The difficulty with this site is its mixture. An exposed tryptophan offers a broad aromatic surface, but acids and bases are scattered around it, and the strand beneath presents polar asparagines and open backbone. A binder has to cover the ring, match each charge with its opposite, and satisfy the backbone. The target is a DUF1801 domain-containing protein from Methanobacteriales, and the binder is an antibody Fv. Every structure and every binding outcome here is a computed estimate, and only experiment could confirm it.

Target: MAERVKLDEYLGDYPRDIQILSRKLRDLILDIEPEFDEVIRWNNLTYGRGKMLMAIVIHKKHLNLEFANGRSLVESGFPLEGTGKNLRHLKILTEPDLESDLLRKIIKKIHRNRFK
Starting design, heavy and light chains: VH: QVQLVQSGAEVKKPGESLKISCKGSGYRFIQYNIGWVRQKPGKGLEWVGIIAPFNAETRYSPSFQGLVTFSADKSSSTAYLQWSSLQASDTAIYYCARRFGSSPDFGYDVWGQGTTVTVSS VL: QSVLTQPPSASGTPGQRVTISCSGGSSNIGDNDVNWYQQLPATAPKLLIYNNNKRPSGVSDRFSGSKSGTSASLAISGLQSVDEADYFCAAWDDSLEALLFGGGTKLTVL

A model of the two together, with the target as the first chain:
């Protein structure tokens, strides 16, 4: 069975808008990829199978959705931010950002790339 | 007010054990990672390692691996740095600091006042 | 490379612009962001710059950071006597899996 985090404990007393945004983004990820494990790594919600493929990173007023293969995704044409070796991210400020076709495409691409 | 308050100065002999503390207040303790930084007298800053208090995940600098142990107590909002056997070369000020981001690339935005550890025979 | 290289000292007069360099390698500054810390005498370090060029709330815009290749620079414009301190750069190193600090630069305001 896929692993899950007790979100009430993890999210605690974060601002209400951040909690709502986090739960919705997590639900979107797991709806697209129900076989992903949800595990805490370095205080982030991480998602993947066997290793981290993406993470929800909570900031004061927004979320970043981070991608472990982010450089590869940028090379494939996805408009992601970040300057590190492989990590790239997409900033999520408001609930409408969660309805992006871009976001859905990225999440599905990550899974397919991992399994060929 | 967000702050980290560290335990008081320690004077020890080589071979003795020691556990120093770092108590966070004014914020949700388990939501941030706590780093430890050493500064020897007259020298620069050295990263000792980091702990994520939510699940006690740790990473040690290679220079400190096996020499120190981190722990955290969520109920008291306190992180700990511990030696099983101090050496004279451990004489330094030890800072705890909060990392305000999830990535190693983020900085340490809140620092404790430091704990001076003196190890001499 | 196990430590980032900074000049041991720098100086300037009030009102001047001073830069402090930080040199590393491909596995640290080349691949990862640089942070800068100020340490006033007998105090804990204070974060001045993170993610190469961003300032935390409450840090004067007289402080700015930049990065090019495997080197980074902290600039202090409108130098003031209160800027007299030690300054440290920091960057994660992928090979060591550790945070590296520079050796520090003592800034004197003449």
């Amino acid at each position: 069975m896929a692993e899950r985090v007790k979100l009430d404990e993890y999210l605690g007393d974060y601002p209400r808008d951040i909690q709502i945004l986090s739960r919705k983004l997590r639900d979107l990820i797991l709806d697209i990829e129900p076989e992903f494990d949800e595990v805490i790594r370095w205080n982030n919600l991480t998602y993947g199978r066997g290793k981290m493929l993406m993470a929800i990173v909570i900031h004061k007023k927004h979320l970043n959705l981070e991608f472990a293969n982010g450089r590869s995704l940028v090379e494939s044409g996805f408009p992601l931010e970040g300057t590190g070796k492989n990590l790239r991210h997409l900033k999520i400020l408001t609930e409408p950002d969660l309805e992006s076709d871009l976001l859905r495409k990225i999440i599905k691409k990550i899974h397919r790339n991992r399994f060929k | 007010q967000v702050q980290l308050v560290q335990s008081g100065a320690e004077v020890k002999k080589p071979g003795e054990s020691l556990k120093i503390s770092c108590k966070g207040s004014g914020y949700r303790f388990i939501q941030y990672n706590i780093g430890w930084v050493r500064q020897k007298p007259g020298k620069g800053l050295e990263w000792v390692g980091i702990i994520a208090p939510f699940n006690a995940e740790t990473r040690y600098s290679p220079s400190f691996q096996g020499l120190v142990t981190f722990s955290a107590d969520k109920s008291s909002s306190t992180a700990y740095l511990q030696w099983s056997s101090l050496q004279a070369s451990d004489t330094a000020i030890y800072y705890c600091a909060r990392r305000f981001g999830s990535s190693p690339d983020f900085g340490y935005d809140v620092w404790g006042q430091g704990t001076t550890v003196t190890v001499s025979s | 490379q196990s430590v980032l290289t900074q000049p041991p000292s720098a100086s300037g007069t009030p009102g001047q612009r001073v830069t402090i360099s930080c040199s590393g390698g491909s596995s640290n500054i080349g691949d990862n962001d640089v942070n800068w810390y100020q340490q006033l005498p007998a105090t804990a370090p204070k974060l001045l710059i993170y993610n190469n060029n961003k300032r935390p709330s409450g840090v004067s815009d007289r402080f700015s950071g930049s990065k090019s290749g495997t080197s980074a620079s902290l600039a202090i414009s409108g130098l003031q006597s209160v800027d007299e301190a030690d300054y440290f750069c920091a960057a994660w190193d992928d090979s060591l899996e550790a945070l590296l600090f520079g050796g520090g630069t003592k800034l004197t305001v003449l």

Numbering runs sequentially along each chain. Binder residues are always called heavy or light; any residue without a chain name belongs to the target. In the starting model, heavy Ile50 and heavy Ala52 sit against Trp42, heavy Glu57 pairs with Arg41, heavy Arg28 pairs with Asp13, and light Asp31 and light Asp33 reach Lys85 and Thr83.

### Heavy Asn55 and light Asp33

The first mutant puts aspartate in place of heavy Asn55 and glutamine in place of light Asp33. Heavy Asn55, in CDR-H2, hydrogen-bonds to the backbone of Ile40; light Asp33, in CDR-L1, hydrogen-bonds to Thr83. On the matter of this pair, predicted binding suffers, and the starting design stands. The model places neither new side chain with confidence. One mutation trades a neutral amide for a negative charge and the other does the reverse, so either could be responsible.

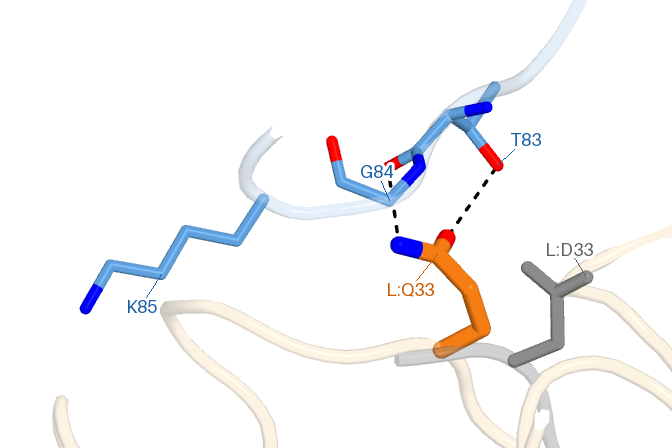
Glutamine in place of light Asp33, with the old side chain in gray, the new one in orange and the target's Thr83, Gly84 and Lys85 in blue. Dashes in these pictures mark polar contacts in a single prediction; a bond that most other predictions lack is treated as absent in the text.

### Heavy Arg59

This mutant has serine in place of heavy Arg59, a CDR-H2 residue lying against Trp42. What is modeled is a much shorter, uncharged side chain, and it appears to leave binding about the same, so the mutation is not carried forward. Heavy Ser59 still touches Trp42, and heavy Arg28 gains contact with Asp13. Presumably the arginine's length and charge contribute little here.

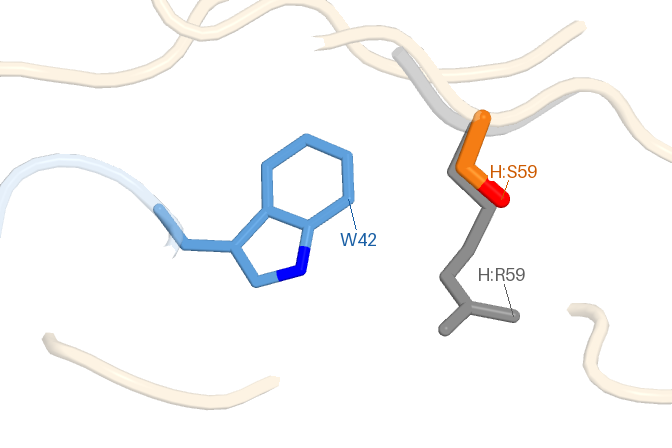
Serine in place of heavy Arg59, beside Trp42.

### Light Asn32

Here tyrosine stands in place of light Asn32, a CDR-L1 residue with no steady contact to the target. Affinity annotation, as predicted: improvement over the running best. The mutant becomes the best design so far. Light Tyr32 now rests against Lys85, and a larger aromatic surface may suit the lysine's long chain. Contacts also rearrange on the heavy chain, where heavy Phe100 reaches Val57, so the gain may not come from Lys85 alone.

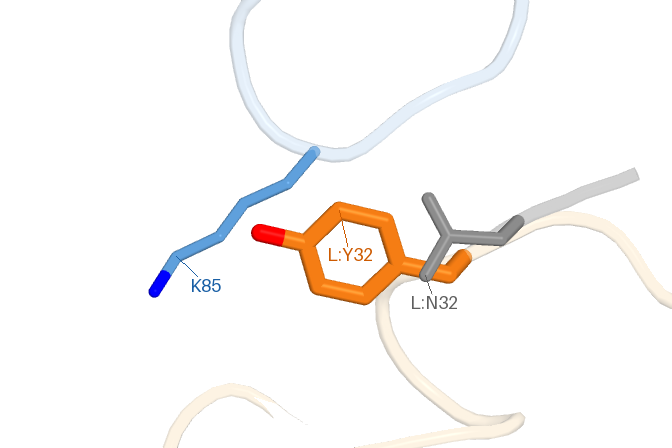
Tyrosine in place of light Asn32, near Lys85.

### Heavy Gly101

Leucine now takes the place of heavy Gly101, at the tip of CDR-H3, where the glycine only grazes Trp42 and Asn44. Curator note: with leucine in place, the binder plausibly binds the target worse, by prediction, and the mutation is dropped. The leucine makes only glancing contact with Asn44, Val57 and Ile58, while heavy Phe100 loses Val57 and light Tyr32 loses Lys85. A likely reason is that a greasy side chain finds too little nonpolar surface here to repay the disturbance.

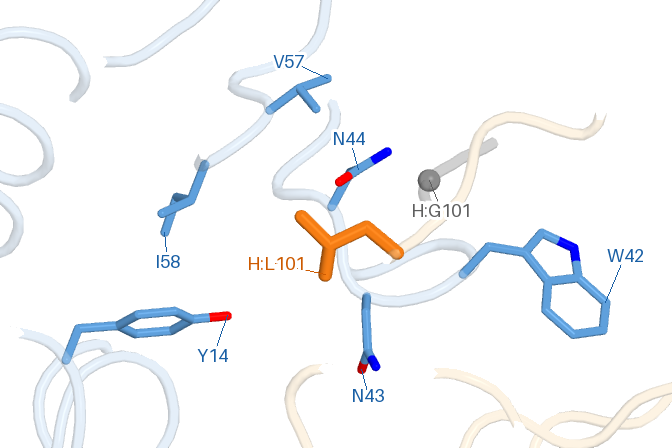
Leucine in place of heavy Gly101, with Tyr14, Trp42, Asn43, Asn44, Val57 and Ile58.

### Heavy Glu57

This mutant carries tyrosine in place of heavy Glu57. The glutamate, in CDR-H2, lies against Arg41 and Trp42 and hydrogen-bonds to both the side chain and the backbone of Trp42. On the matter of this mutation, binding is predicted to suffer badly, and the best design so far is unchanged. No trustworthy placement emerges for the tyrosine. The probable cost is the negative charge beside Arg41, which an aromatic ring cannot replace.

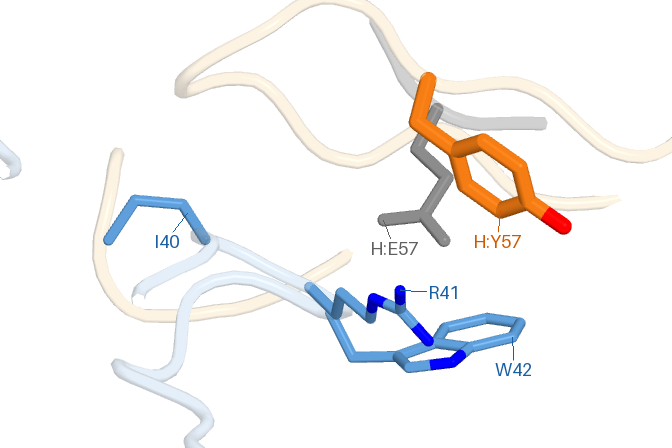
Tyrosine in place of heavy Glu57, with Ile40, Arg41 and Trp42.

### Heavy Phe54 and heavy Asn55

Two CDR-H2 neighbors change together: asparagine in place of heavy Phe54 and aspartate in place of heavy Asn55. The phenylalanine covers Tyr10 and Ile40, and the asparagine hydrogen-bonds to the backbone of Ile40. What is modeled appears to impair binding severely, and the pair is rejected. Neither new residue is confidently placed. Losing the aromatic ring over Tyr10 and Ile40 is a plausible cause, but heavy Asp55 also featured in the weaker first mutant, so the blame cannot be divided.

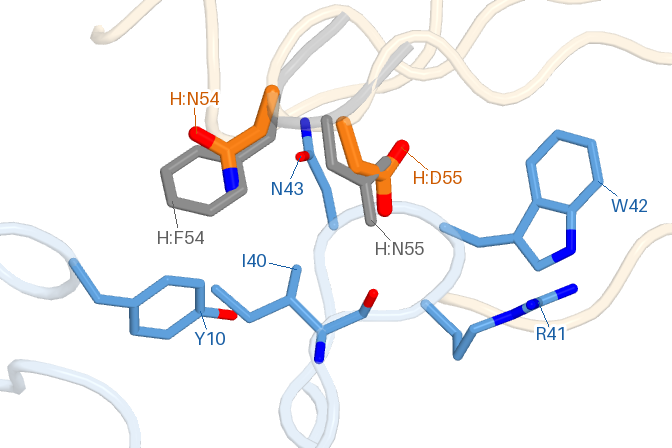
Asparagine in place of heavy Phe54 and aspartate in place of heavy Asn55, with Tyr10, Ile40, Arg41, Trp42 and Asn43.

### Heavy Glu57 and heavy Ser102

Methionine replaces heavy Glu57, and tyrosine replaces heavy Ser102 in CDR-H3. The glutamate's contacts with Arg41 and Trp42 are as before; the serine touches Trp42 and hydrogen-bonds to Asn44. Affinity annotation, as predicted: a steep decline from the running best, which stays in place. The model settles on no reliable position for either residue. Methionine, like tyrosine, brings no charge to Arg41, which fits the earlier result, though the bulk added at heavy 102 may also contribute.

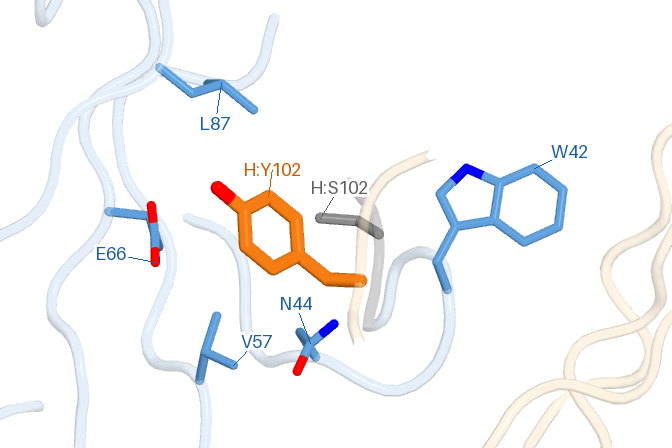
Tyrosine in place of heavy Ser102, with Trp42, Asn44, Val57, Glu66 and Leu87.

### Light Tyr32

Phenylalanine stands in place of light Tyr32, removing only the hydroxyl from the ring that rests against Lys85. Curator note: the binder plausibly binds the target about the same, by prediction, and the tyrosine is kept. Light Phe32 shows no steady contact with the target. The hydroxyl therefore seems dispensable, and the Lys85 contact may matter less than it first appeared.

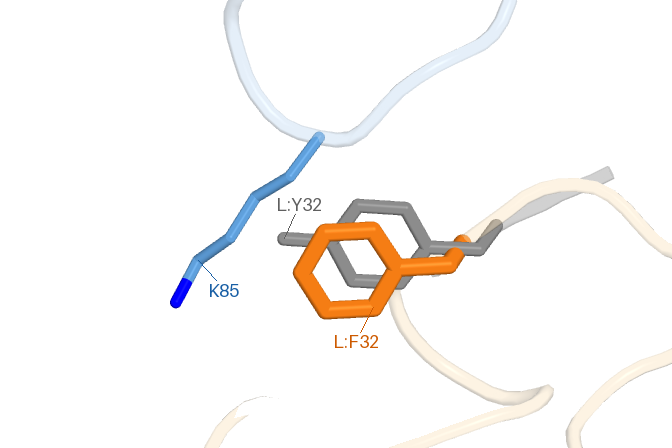
Phenylalanine in place of light Tyr32, near Lys85.

### Heavy Ala52

This mutant places serine in place of heavy Ala52, a small CDR-H2 residue against Trp42. On the matter of this mutation, predicted binding is essentially unaffected, and the alanine stays. Heavy Ser52 keeps Trp42 and adds a hydrogen bond to Asn43, while heavy Ser102 loses its touch on Trp42. The gain and the loss may simply offset each other.

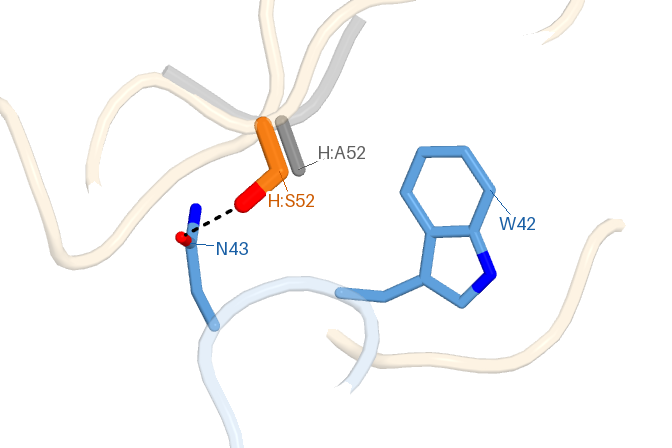
Serine in place of heavy Ala52, with Trp42 and Asn43.

### Heavy Gly101, a second time

Phenylalanine now replaces heavy Gly101, which still only grazes Trp42 and Asn44. What is modeled appears to impair binding to the target severely, and the glycine remains. The ring has no confident placement. As with leucine, a bulky nonpolar group seems ill suited to this largely polar spot.

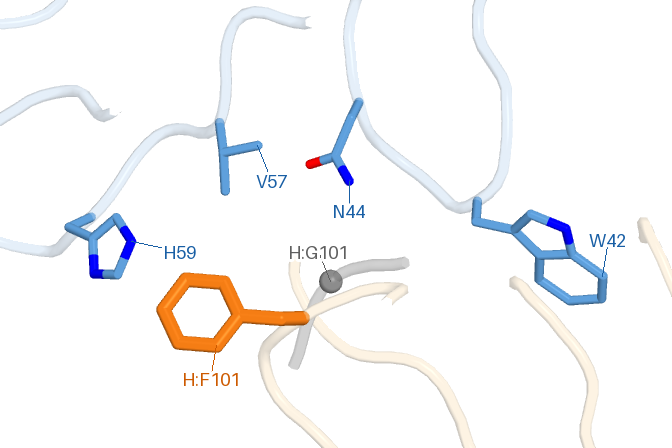
Phenylalanine in place of heavy Gly101, with Trp42, Asn44, Val57 and His59.

### Heavy Ile50 and heavy Thr58

Glycine replaces heavy Ile50, which lies against Trp42, and leucine replaces heavy Thr58, which just reaches the same ring. Affinity annotation, as predicted: decline from the running best, so neither mutation is kept. Both new residues only graze Trp42. Heavy Lys74 gains a salt bridge with Glu9, but light Tyr32 and light Asp94 let go of Lys85. Less cover over Trp42 could explain the loss, though the two mutations are not separated.

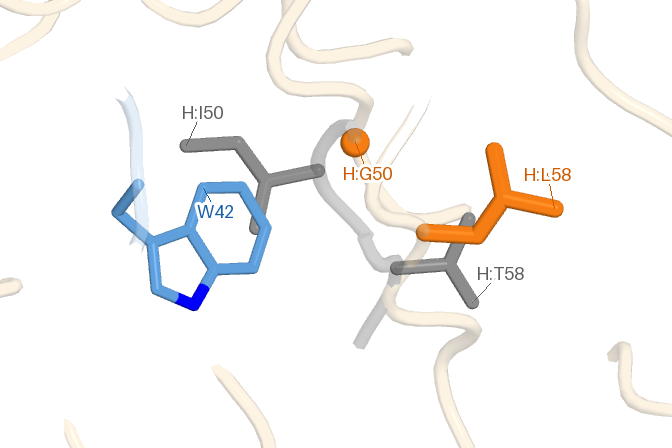
Glycine in place of heavy Ile50 and leucine in place of heavy Thr58, around Trp42.

### Heavy Ile50 and heavy Asp105

Serine replaces heavy Ile50, again removing the isoleucine from Trp42, and glutamate replaces heavy Asp105, a CDR-H3 residue at the edge of Gly84. Curator note: the binder plausibly binds the target about the same, by prediction, and the best design so far stands. Heavy Ser50 has no steady contact, and heavy Glu105 grazes Gly84 and Lys85. The contacts do not explain why this loss at Trp42 is tolerated; a benefit from glutamate could be masking it.

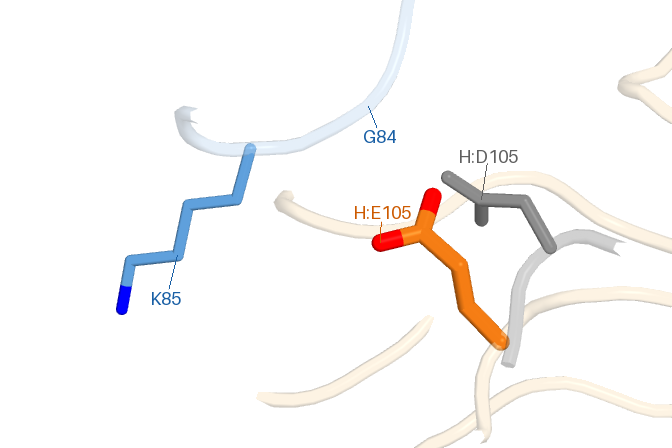
Glutamate in place of heavy Asp105, with Gly84 and Lys85.

### Heavy Ile30 and heavy Gly101

Arginine replaces heavy Ile30, whose backbone hydrogen-bonds to Asn43 in CDR-H1, and lysine replaces heavy Gly101, still barely in contact. On the matter of this pair, predicted binding improves, and both mutations are carried forward. Heavy Arg30 keeps the backbone bond and adds a salt bridge with Asp13. Heavy Lys101 hydrogen-bonds to Tyr10, Tyr14 and the backbone of Asn43. Positive, polar side chains plausibly suit this acidic, polar ground, but the pair's shares remain unknown.

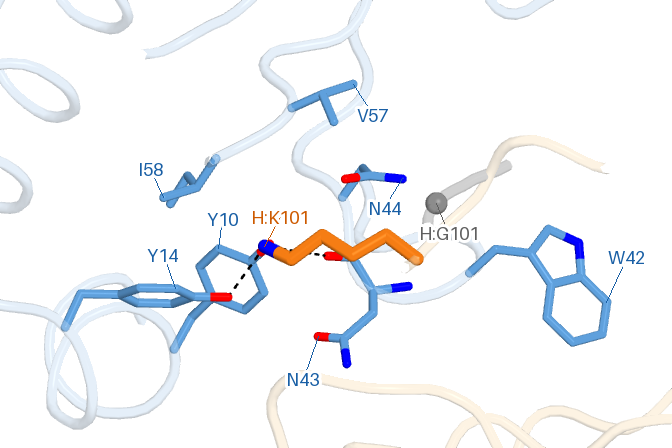
Lysine in place of heavy Gly101, with Tyr10, Tyr14, Trp42, Asn43, Asn44, Val57 and Ile58.

### Heavy Pro104

Leucine takes the place of heavy Pro104, a CDR-H3 residue with no steady target contact. What is modeled appears to enhance binding to the target, and the mutant becomes the best design so far. Heavy Leu104 settles against Met52 and Leu87, a natural match of nonpolar surfaces. That apparently outweighs the loss of heavy Phe100's contacts with Val57 and His59.

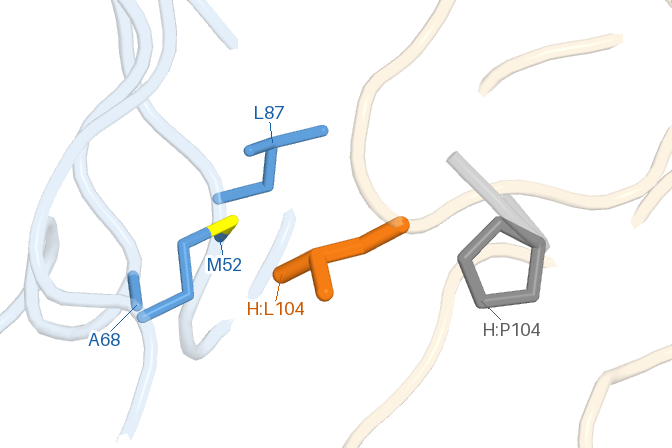
Leucine in place of heavy Pro104, the old binder laid onto the new pose, with Met52, Ala68 and Leu87.

### Heavy Ser103

Glutamate replaces heavy Ser103, which touches Met52 and hydrogen-bonds to Glu66 through both side chain and backbone. Affinity annotation, as predicted: decline from the running best, and the serine is retained. The pose shifts, and heavy Glu103 hydrogen-bonds to Asn64 and His89 instead. It also sits close to Glu66, where repulsion between like charges is the likely penalty.

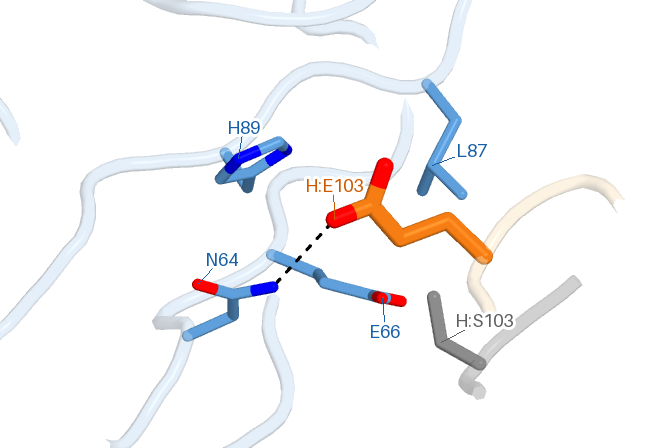
Glutamate in place of heavy Ser103, the old binder laid onto the new pose, with Asn64, Glu66, Leu87 and His89.

### The final design

The overall best carries heavy Arg30, heavy Lys101, heavy Leu104 and light Tyr32. It is predicted to bind far better than the start, with moderate confidence in the modeled interface.

Final design, heavy and light chains: VH: QVQLVQSGAEVKKPGESLKISCKGSGYRFRQYNIGWVRQKPGKGLEWVGIIAPFNAETRYSPSFQGLVTFSADKSSSTAYLQWSSLQASDTAIYYCARRFKSSLDFGYDVWGQGTTVTVSS VL: QSVLTQPPSASGTPGQRVTISCSGGSSNIGDYDVNWYQQLPATAPKLLIYNNNKRPSGVSDRFSGSKSGTSASLAISGLQSVDEADYFCAAWDDSLEALLFGGGTKLTVL

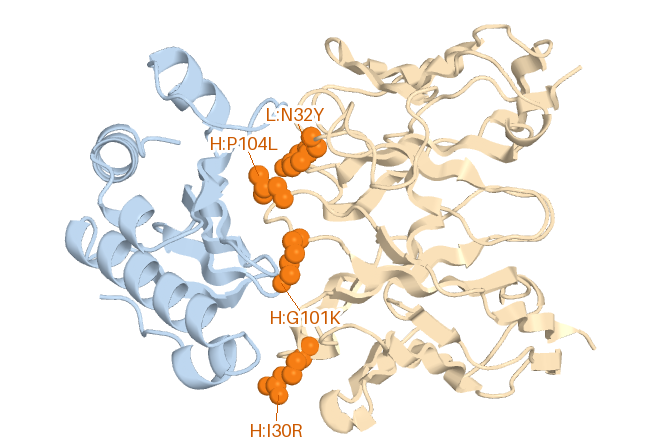
The whole final complex, target in pale blue and binder in pale orange, with the side chains that differ from the start as orange spheres.

### What this target wants from a binder

The predictions favor a heavy chain that does most of the work. Keep an acid at heavy 57 to face Arg41; both uncharged replacements fail badly, one of them alone. Keep the aromatic ring at heavy 54 and asparagine at heavy 55, with some doubt, since these were never tested singly. At heavy 101, avoid bulky nonpolar groups; lysine looks favorable, although it arrived together with heavy Arg30. Positive charge in CDR-H1 suits Asp13. At heavy 104, a nonpolar side chain reaches Met52 and Leu87, while heavy 103 should stay small and polar, without a negative charge near Glu66.

Around Trp42, heavy 52 and heavy 59 tolerate serine, so they offer room for other aims. Heavy 50 is unresolved, because its two replacements came with different partners and fared differently. On the light chain, an aromatic residue at position 32 is favored, with or without the hydroxyl.